# Binder swaps on a DUF3298 domain: interface contacts and predicted binding

## The target surface and the starting contacts

The surface covered by the binder, a nanobody, is a patch of strands and loops on a DUF3298 domain-containing protein from *Pseudomonas plecoglossicida*. Structures and outcomes alike were computed, and no experiment has confirmed them.

Target sequence: MKITKADIEGDFLNVVAEGYFFGHGAGSAANRVISVNLNLKTGEPVEFKDLFRAGYIKPINQLTASRLSSQIPDHWFETVTDDQCYYFDSSYLNLCFSEYGVASGANGNVTVSIKIKDLRGFVSLNGPLAFAF

Starting binder sequence: QVQLVESGGGSVQPGESLRLSCQASGRSVSTLSMAWYRQAPGKQRELVARISRRGRTKYGDSAWGRFTISRDNTRNTVYLQMTSLNVEDTAVYYCNGGSSSSASSQDAFLYWGRGTQVTVSS

Here is the predicted structure of the unmutated complex.
Amino acid sequence: MKITKADIEGDFLNVVAEGYFFGHGAGSAANRVISVNLNLKTGEPVEFKDLFRAGYIKPINQLTASRLSSQIPDHWFETVTDDQCYYFDSSYLNLCFSEYGVASGANGNVTVSIKIKDLRGFVSLNGPLAFAF
Amino acid sequence: QVQLVESGGGSVQPGESLRLSCQASGRSVSTLSMAWYRQAPGKQRELVARISRRGRTKYGDSAWGRFTISRDNTRNTVYLQMTSLNVEDTAVYYCNGGSSSSASSQDAFLYWGRGTQVTVSS
Repeated sequence: MKITKADIEGDFLNVVAEGYFFGHGAGSAANRVISVNLNLKTGEPVEFKDLFRAGYIKPINQLTASRLSSQIPDHWFETVTDDQCYYFDSSYLNLCFSEYGVASGANGNVTVSIKIKDLRGFVSLNGPLAFAF
Repeated sequence: QVQLVESGGGSVQPGESLRLSCQASGRSVSTLSMAWYRQAPGKQRELVARISRRGRTKYGDSAWGRFTISRDNTRNTVYLQMTSLNVEDTAVYYCNGGSSSSASSQDAFLYWGRGTQVTVSS
């Protein structure tokens, strides 16, 4: 696994790591992407669910599917989870999907970028993305 | 720890049928999104069929109309029923499973079986 992103936005650190994973019985390597997201003032992890208000999954799924349909029409994305792989900067929230997660292996690891301003109404006012509203 | 074991592969003639099985352990298949992939010599691994936790299915182009994926929660097993087999279906077939369609956690989509060989020869 190699770190491919390590960025600070405000008081938040986003680290993304990628690499090939050899498992027993897999027959070949598959790409994987993971993230670690930290609040630098508290030292605590920031999970994907902590970015949003309650009830966020359905609207985030709709945005994510819309973006994926534009770039990978044959995708099979169904839902984000509370621990969805992500990173953000001042303008975009980026969702990361490991190879085979939402599309065929020909696509490798997949990133879906959503403008933070498009998240108006879903973002937690006490969370890392509140700065944009 | 999730383990996936495929069985049911073998040698058949064109036009024949096979049923592949994927036995899961360590977790119920009812909590996993399950798939079959295949890889022929010299080719990339490709999706054959997928079944979501809610039972929705999707098929790859090569499998459409000939193959059926199904799940039996009481046997903790996923099946691939293959009919009208031809030489181009010769491949190693892999069972794949995850706890969600998301690839963000250690439980998302990195459980692979060892594969089972299917050989179709005239």

Numbering is sequential along each chain, so binder positions do not follow an antibody scheme. On the target, strand residues such as F21, R32, I34 and F97 lie among loops carrying H24, W76, D83 and Y100. The patch therefore mixes aromatic rings, acidic side chains and exposed backbone.

In the starting design, binder R50 and K58 in CDR2 and L47 in the framework all contacted target W76. In CDR3, A103 lay against target F97 and S98, S104 hydrogen-bonded to the backbone of target D83 and Q84, and L110 rested on target R32. Binder framework residues Y37 and W112 met target Y100. This design was the first template, meaning the running best against which each trial was compared.

## CDR3 over target residues 79 to 98

Trial 1 made the swap S100T in CDR3. One would expect this variant, compared with the template, to bind the target just as tightly. Binder S100 had only grazed target T81, and T100 made similarly light contact with target T79. Binder Q1 also gained a contact with target H24. Serine and threonine share a hydroxyl group, and the extra methyl probably mattered little at so slight a contact. The template stayed as it was.

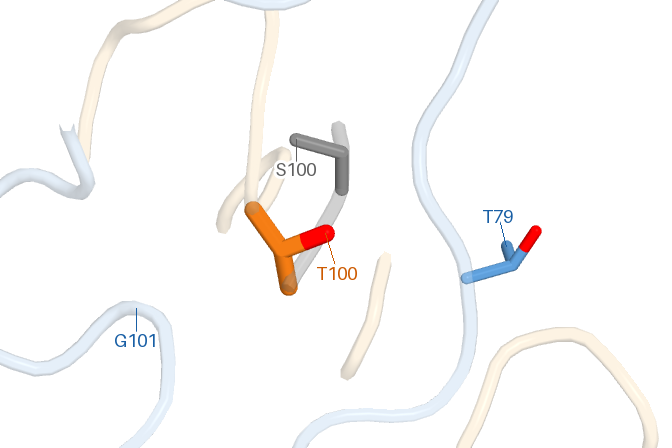
Close-up of S100T near target T79 and G101, with the old binder laid onto the new pose; the old side chain is gray, the new one orange and the target's residues blue. These views use one predicted model apiece and draw its polar contacts as dashes; some don't hold up in repeat predictions, and the text doesn't count them.

Trial 2 examined binding to the target for the A103L variant, and the predicted result was a loss relative to the template. Alanine had sat against target F97 and S98 in the middle of CDR3. The leucine variant gave no reliable pose, so its own contacts cannot be read. A larger, greasier side chain may have suited this partly polar neighbourhood poorly. The swap was not carried forward.

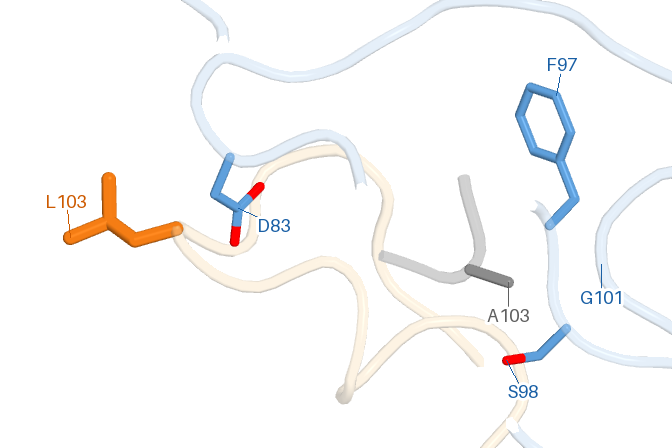
Close-up of A103L, with the variant laid onto the earlier design's pose, near target D83, F97, S98 and G101.

Trial 3 looked at S104D, next along CDR3. Predicted call: reduced binding. The serine side chain had hydrogen-bonded to the backbone of target D83 and Q84 and had also touched Q84 and C85. No trustworthy arrangement was found for the aspartate. Its negative charge probably sat badly near acidic D83. The template was kept.

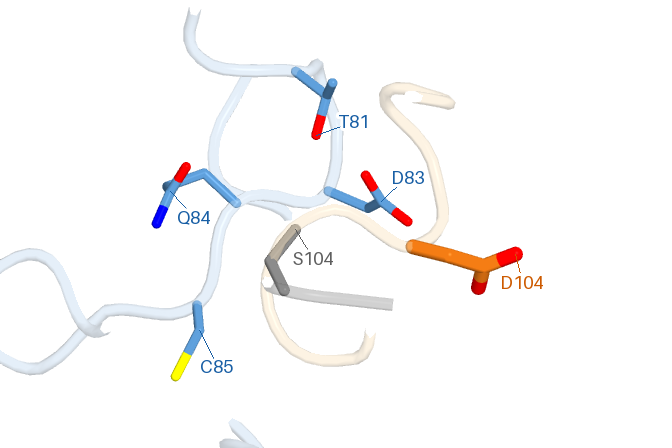
Close-up of S104D, with the variant laid onto the earlier design's pose, near target T81, D83, Q84 and C85.

Trial 4 put methionine at the same position. Under the S104M variant, interaction with the target was predicted to be disfavoured. The starting contacts were again the serine's hydrogen bonds to the backbone of target D83 and Q84, and again the variant's pose was too uncertain to interpret. Methionine has no hydroxyl group with which to replace those bonds, which is a likely reason for the loss. The template did not change.

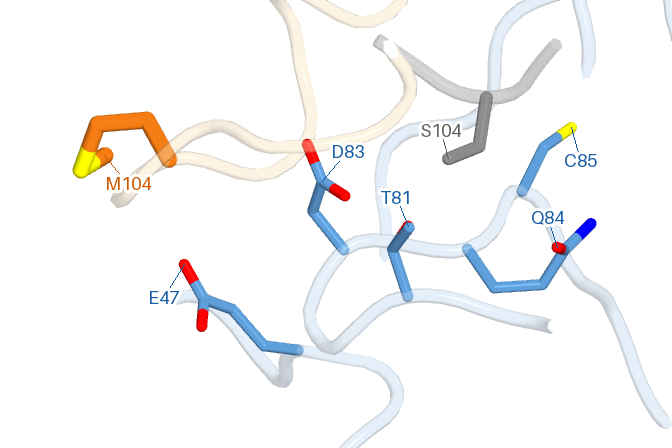
Close-up of S104M, with the variant laid onto the earlier design's pose, near target E47, T81, D83, Q84 and C85.

## CDR2 at W76 and the two ends of CDR3

Trial 5 combined R50Y in CDR2 with A108F late in CDR3. One would expect the double variant, compared with the template, to bind the target more tightly. Y50 kept the contact with target W76 that R50 had made. A108 had made no steady contact, whereas F108 touched target S98 and G101, and its backbone hydrogen-bonded to target R32. Elsewhere, binder L47 reached target S104, and L110 formed a backbone-to-backbone hydrogen bond with target H24, while binder R114 lost target G25. The added aromatic surface may have helped, but the trial could not divide the gain between the swaps. Both entered the new template.

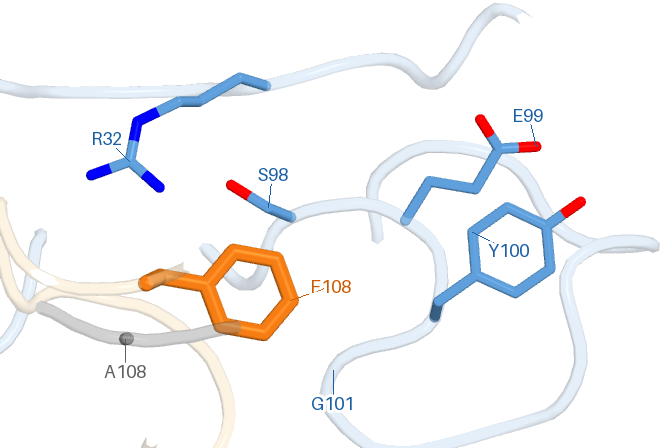
Close-up of A108F near target R32, S98, E99, Y100 and G101.

Trial 6 examined binding to the target for the Y50I variant, and the predicted result was a large loss relative to the template. Tyrosine had lain against target W76, and the isoleucine variant had no dependable pose. Isoleucine is greasy but has no aromatic ring to set against the tryptophan, which probably contributed. Y50 remained in the template.

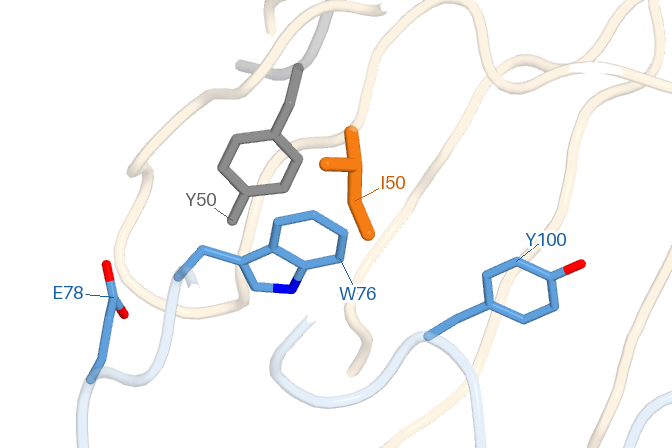
Close-up of Y50I near target W76, E78 and Y100.

Trial 7 paired Y50R with L110E. Predicted call: binding strongly reduced. Y50 had contacted target W76, while L110, near the end of CDR3, had touched target Y100 and shared a backbone-to-backbone hydrogen bond with H24. Neither new side chain was placed with confidence. Glutamate would bring a charge to a spot where leucine had met an aromatic ring, a plausible source of trouble, but this trial alone could not separate the two swaps. Neither was kept.

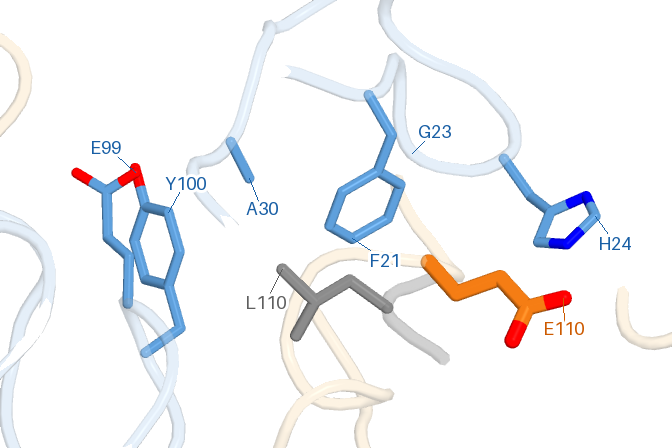
Close-up of L110E, with the variant laid onto the earlier design's pose, near target F21, G23, H24, A30, E99 and Y100.

Trial 8 made the swap G98Q at the start of CDR3. Under this variant, interaction with the target was predicted to be favoured. G98 had made no steady contact. The glutamine side chain hydrogen-bonded to the backbone of target Y100 and also lay against that residue. Glycine has no side chain to offer either contact, so the gain plausibly came from filling this spot with a polar group. G98Q joined the template.

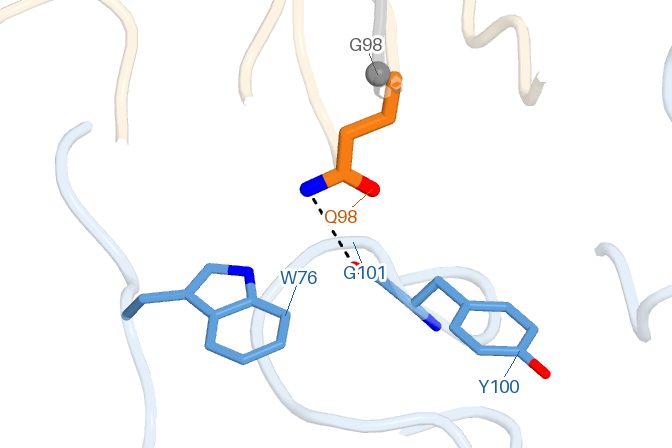
Close-up of G98Q near target W76, Y100 and G101.

Trial 9 combined Y50L with S104W. One would expect the double variant, compared with the template, to bind the target much more weakly. The template's Y50 contacted target W76, and its S104 side chain hydrogen-bonded to target Q84. Both replacements lacked a reliable pose. Leucine removed the aromatic ring and tryptophan replaced a small polar side chain with a bulky one; either change could have hurt, and their shares are unknown. The template stood.

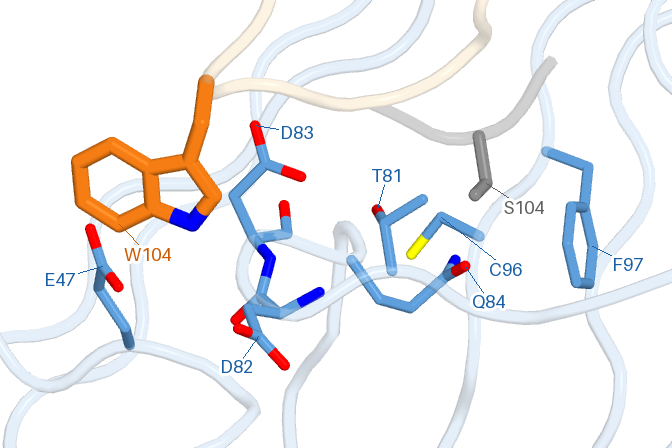
Close-up of S104W, with the variant laid onto the earlier design's pose, near target E47, T81, D82, D83, Q84, C96 and F97.

## Polar contacts around the acidic loops

Trial 10 examined binding to the target for the variant with K58Q in CDR2 and A103E in CDR3, and the predicted result was parity with the template. K58 had brushed target H75 and W76; Q58 lay against target D74, and its side chain hydrogen-bonded to the backbone of H75. A103 had rested on target G101, whereas E103 only skimmed T81 and D83. Binder S104 gained a hydrogen bond to target D83, and S105 gained two to T81, one through its backbone. These additions brought no predicted advantage, perhaps because E103 placed a negative charge near D83. Neither swap was retained.

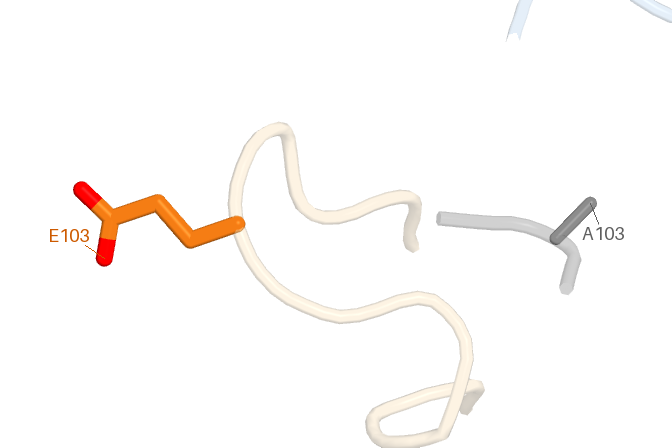
Close-up of A103E, with the old binder laid onto the new pose; no target residue was close enough to be drawn.

Trial 11 looked at S101N in CDR3. Predicted call: no change in binding. S101 had made no steady contact, while N101 hydrogen-bonded to target E78. Asparagine's longer polar side chain can reach farther than serine's, yet the new bond did not translate into a predicted gain, and the contacts do not show why. S101 stayed in the template.

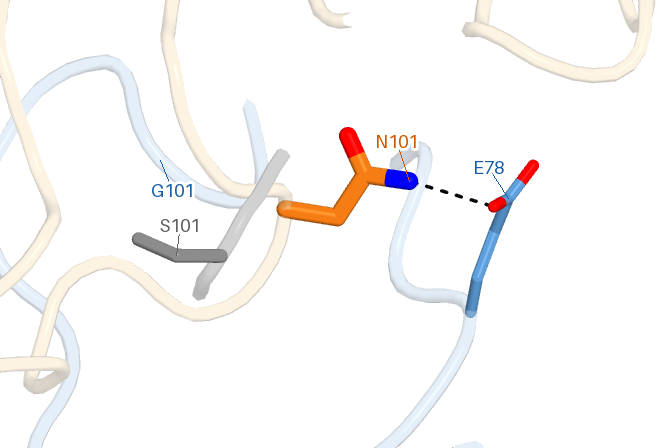
Close-up of S101N, with the old binder laid onto the new pose, near target E78 and G101.

Trial 12 made two CDR2 swaps, Y50K and R56K. Under this variant, interaction with the target was predicted to be strongly disfavoured. K50 still touched target W76, as Y50 had, but K56 lost the light contact of R56 with target F77 and E78. Binder K58 gained W76, and L47 lost target S104. Contact with W76 was evidently not enough by itself; the loss of the aromatic ring at position 50 is a probable factor, though R56K may have contributed. The template was unchanged.

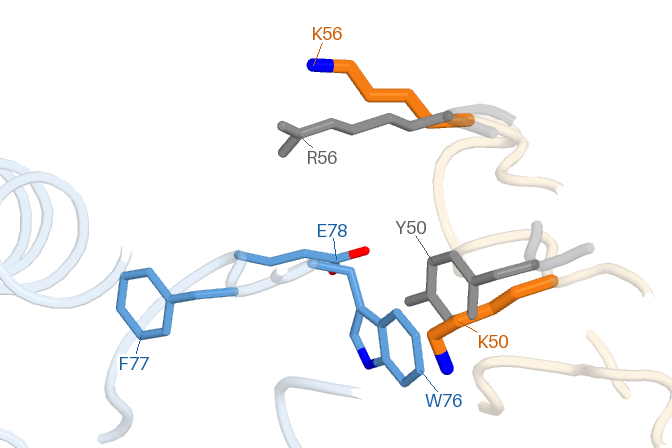
Close-up of Y50K and R56K near target W76, F77 and E78.

Trial 13 tested Y50R alone. One would expect this variant, compared with the template, to bind the target more weakly. R50 kept contact with target W76, and binder K58 joined it there, but L47 again lost target S104. A flexible charged chain probably suited the tryptophan less well than tyrosine's ring did. As a single swap, this showed that tyrosine was preferred to arginine on this background. The template kept Y50.

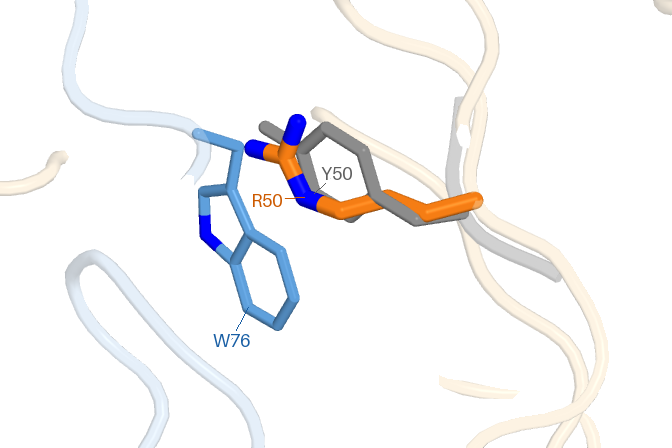
Close-up of Y50R near target W76.

Trial 14 examined binding to the target for the variant carrying Y50R and Q106R, and the predicted result was a loss relative to the template. R50 and binder K58 both contacted target W76. In CDR3, Q106 had hydrogen-bonded through its backbone to target R32 and through its side chain to the backbone of S35. R106 instead formed salt bridges with target E47 and D83, and binder Q98 gained a hydrogen bond to the backbone of G101. Opposite charges explain the salt bridges, but these did not offset the overall loss. Y50R had been unfavourable alone, so the effect of Q106R remained unclear. Neither swap was adopted.

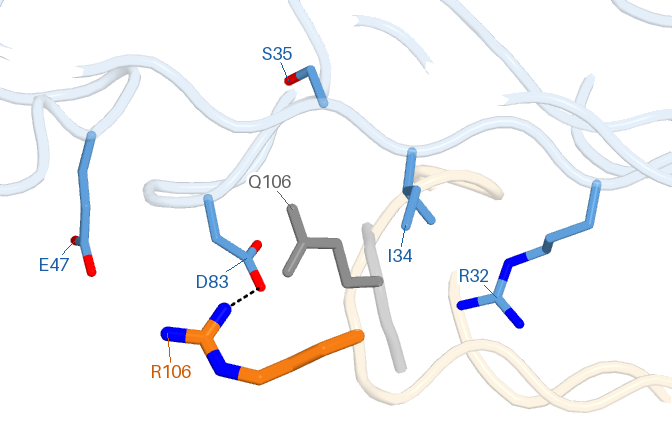
Close-up of Q106R near target R32, I34, S35, E47 and D83.

Trial 15 looked at F108W. Predicted call: no change in binding. F108 had touched target R32 and G101 and hydrogen-bonded to R32 through its backbone. W108 touched R32 and S98 without that bond, while binder S102 gained a hydrogen bond to target Q84, and the S104 side chain gained one to the backbone of C85. Both side chains are large and aromatic, which may explain why they were interchangeable. F108 stayed.

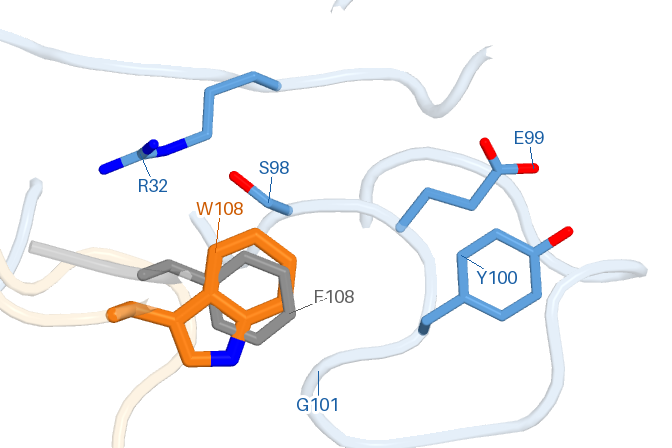
Close-up of F108W near target R32, S98, E99, Y100 and G101.

## The CDR3 backbone against the target strands

Trial 16 made the swap A103G. Under this variant, interaction with the target was predicted to be favoured. A103 had rested on target G101; G103 formed a backbone-to-backbone hydrogen bond with target C85. Binder R53 gained a salt bridge with target E78, R56 a side-chain hydrogen bond to the backbone of W76, and S104 a hydrogen bond to D83. Against these, binder S52 lost its bond to E78, and the backbone bonds from F108 to R32 and from L110 to H24 disappeared. Removing the methyl group may have let the backbones approach more closely. G103 entered the template.

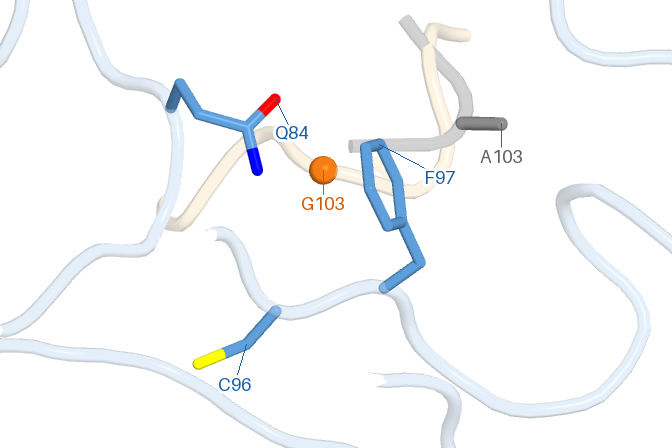
Close-up of A103G, with the old binder laid onto the new pose, near target Q84, C96 and F97.

Trial 17 returned to CDR2 with Y50S. One would expect this variant, compared with the template, to bind the target much more weakly. Y50 had lain against target W76, and S50 scarcely reached it. Binder R56 lost its hydrogen bond to the W76 backbone, while Y111 gained contact with target H24. Serine is too small to replace the tyrosine ring, a likely cause of the loss. The template kept its tyrosine.

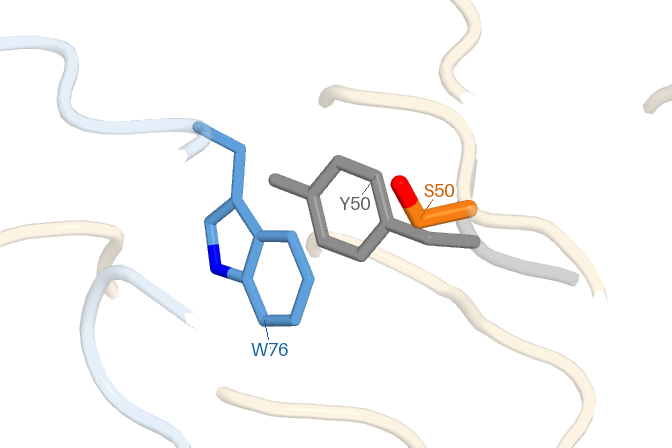
Close-up of Y50S near target W76.

Trial 18 paired S101N with S102G in CDR3. Binding to the target was examined for the double variant, and the predicted result was a gain over the template. S101 had touched target T79 lightly; the N101 side chain hydrogen-bonded to the T79 backbone and lay against F97 and V102. S102 had grazed F97, G101 and V102; G102 instead made backbone hydrogen bonds to target S98. Binder S52 regained E78 and F108 reached F21, but R53 lost its salt bridge, R56 its W76 bond and S105 its backbone bond to D83. Binder D61 also came near target D74, which has the same charge. Glycine's lack of a side chain may have favoured the backbone pairing. S101N alone had made no predicted difference on an earlier background, but S102G was never tried alone, so the gain belongs to the pair. Both swaps entered the template.

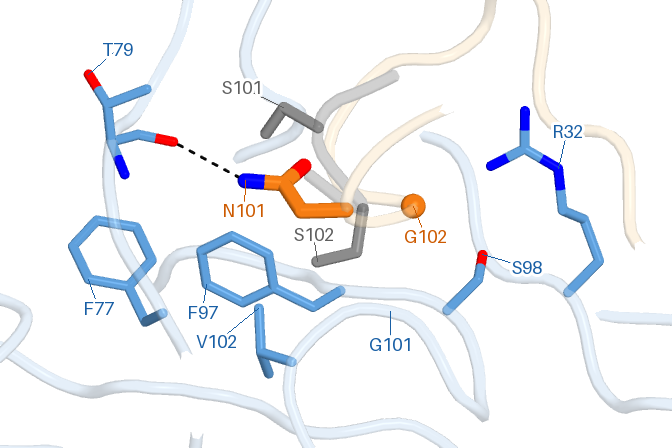
Close-up of S101N and S102G near target R32, F77, T79, F97, S98, G101 and V102.

## The assembled interface

The variant from trial 18 was the overall best, with a large predicted improvement over the starting design. It carried R50Y, G98Q, S101N, S102G, A103G and A108F.

Final binder sequence: QVQLVESGGGSVQPGESLRLSCQASGRSVSTLSMAWYRQAPGKQRELVAYISRRGRTKYGDSAWGRFTISRDNTRNTVYLQMTSLNVEDTAVYYCNGQSSNGGSSQDFFLYWGRGTQVTVSS

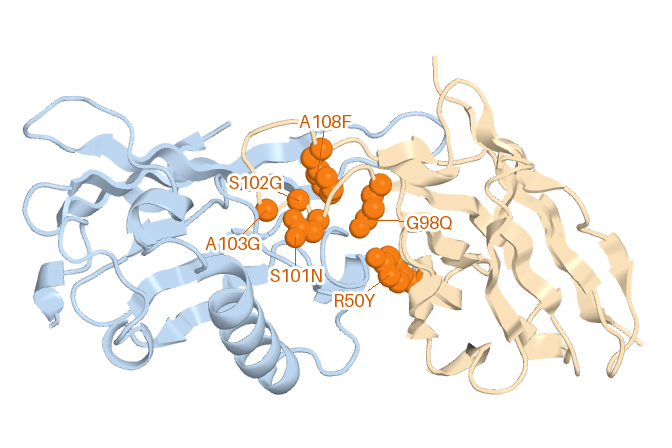
The whole final complex, with the target pale blue, the binder pale orange and the side chains that differ from the start shown as orange spheres.

## What this target wants from a binder

The predictions favored an aromatic side chain at binder position 50, against target W76. Tyrosine was preferred to isoleucine, arginine and serine in single swaps; leucine and lysine also did badly, though each came with a second swap. Since arginine and lysine kept the W76 contact and still lost, touching the tryptophan was not sufficient.

In the middle of CDR3, the predictions favored small residues and close backbone contact. Glycine was the best residue tried at 103, leucine was unfavourable, and glutamate was neutral alongside K58Q. Serine at 104 suited the polar surface around target D83 and Q84. Aspartate and methionine weakened predicted binding there, and tryptophan appeared in a poor double variant. Asparagine at 101 and glycine at 102 were favored as a pair.

At the ends of CDR3, glutamine at 98 suited target Y100. Phenylalanine and tryptophan served equally well at 108, although the original gain from phenylalanine arrived together with R50Y. Leucine at 110 is the cautious choice beside Y100 and H24, since glutamate was tried only in a failing pair.

The predictions advise against giving up the ring at 50, adding bulk or negative charge at 104, or counting new polar contacts as gains in themselves: several appeared in variants that were no better than the template.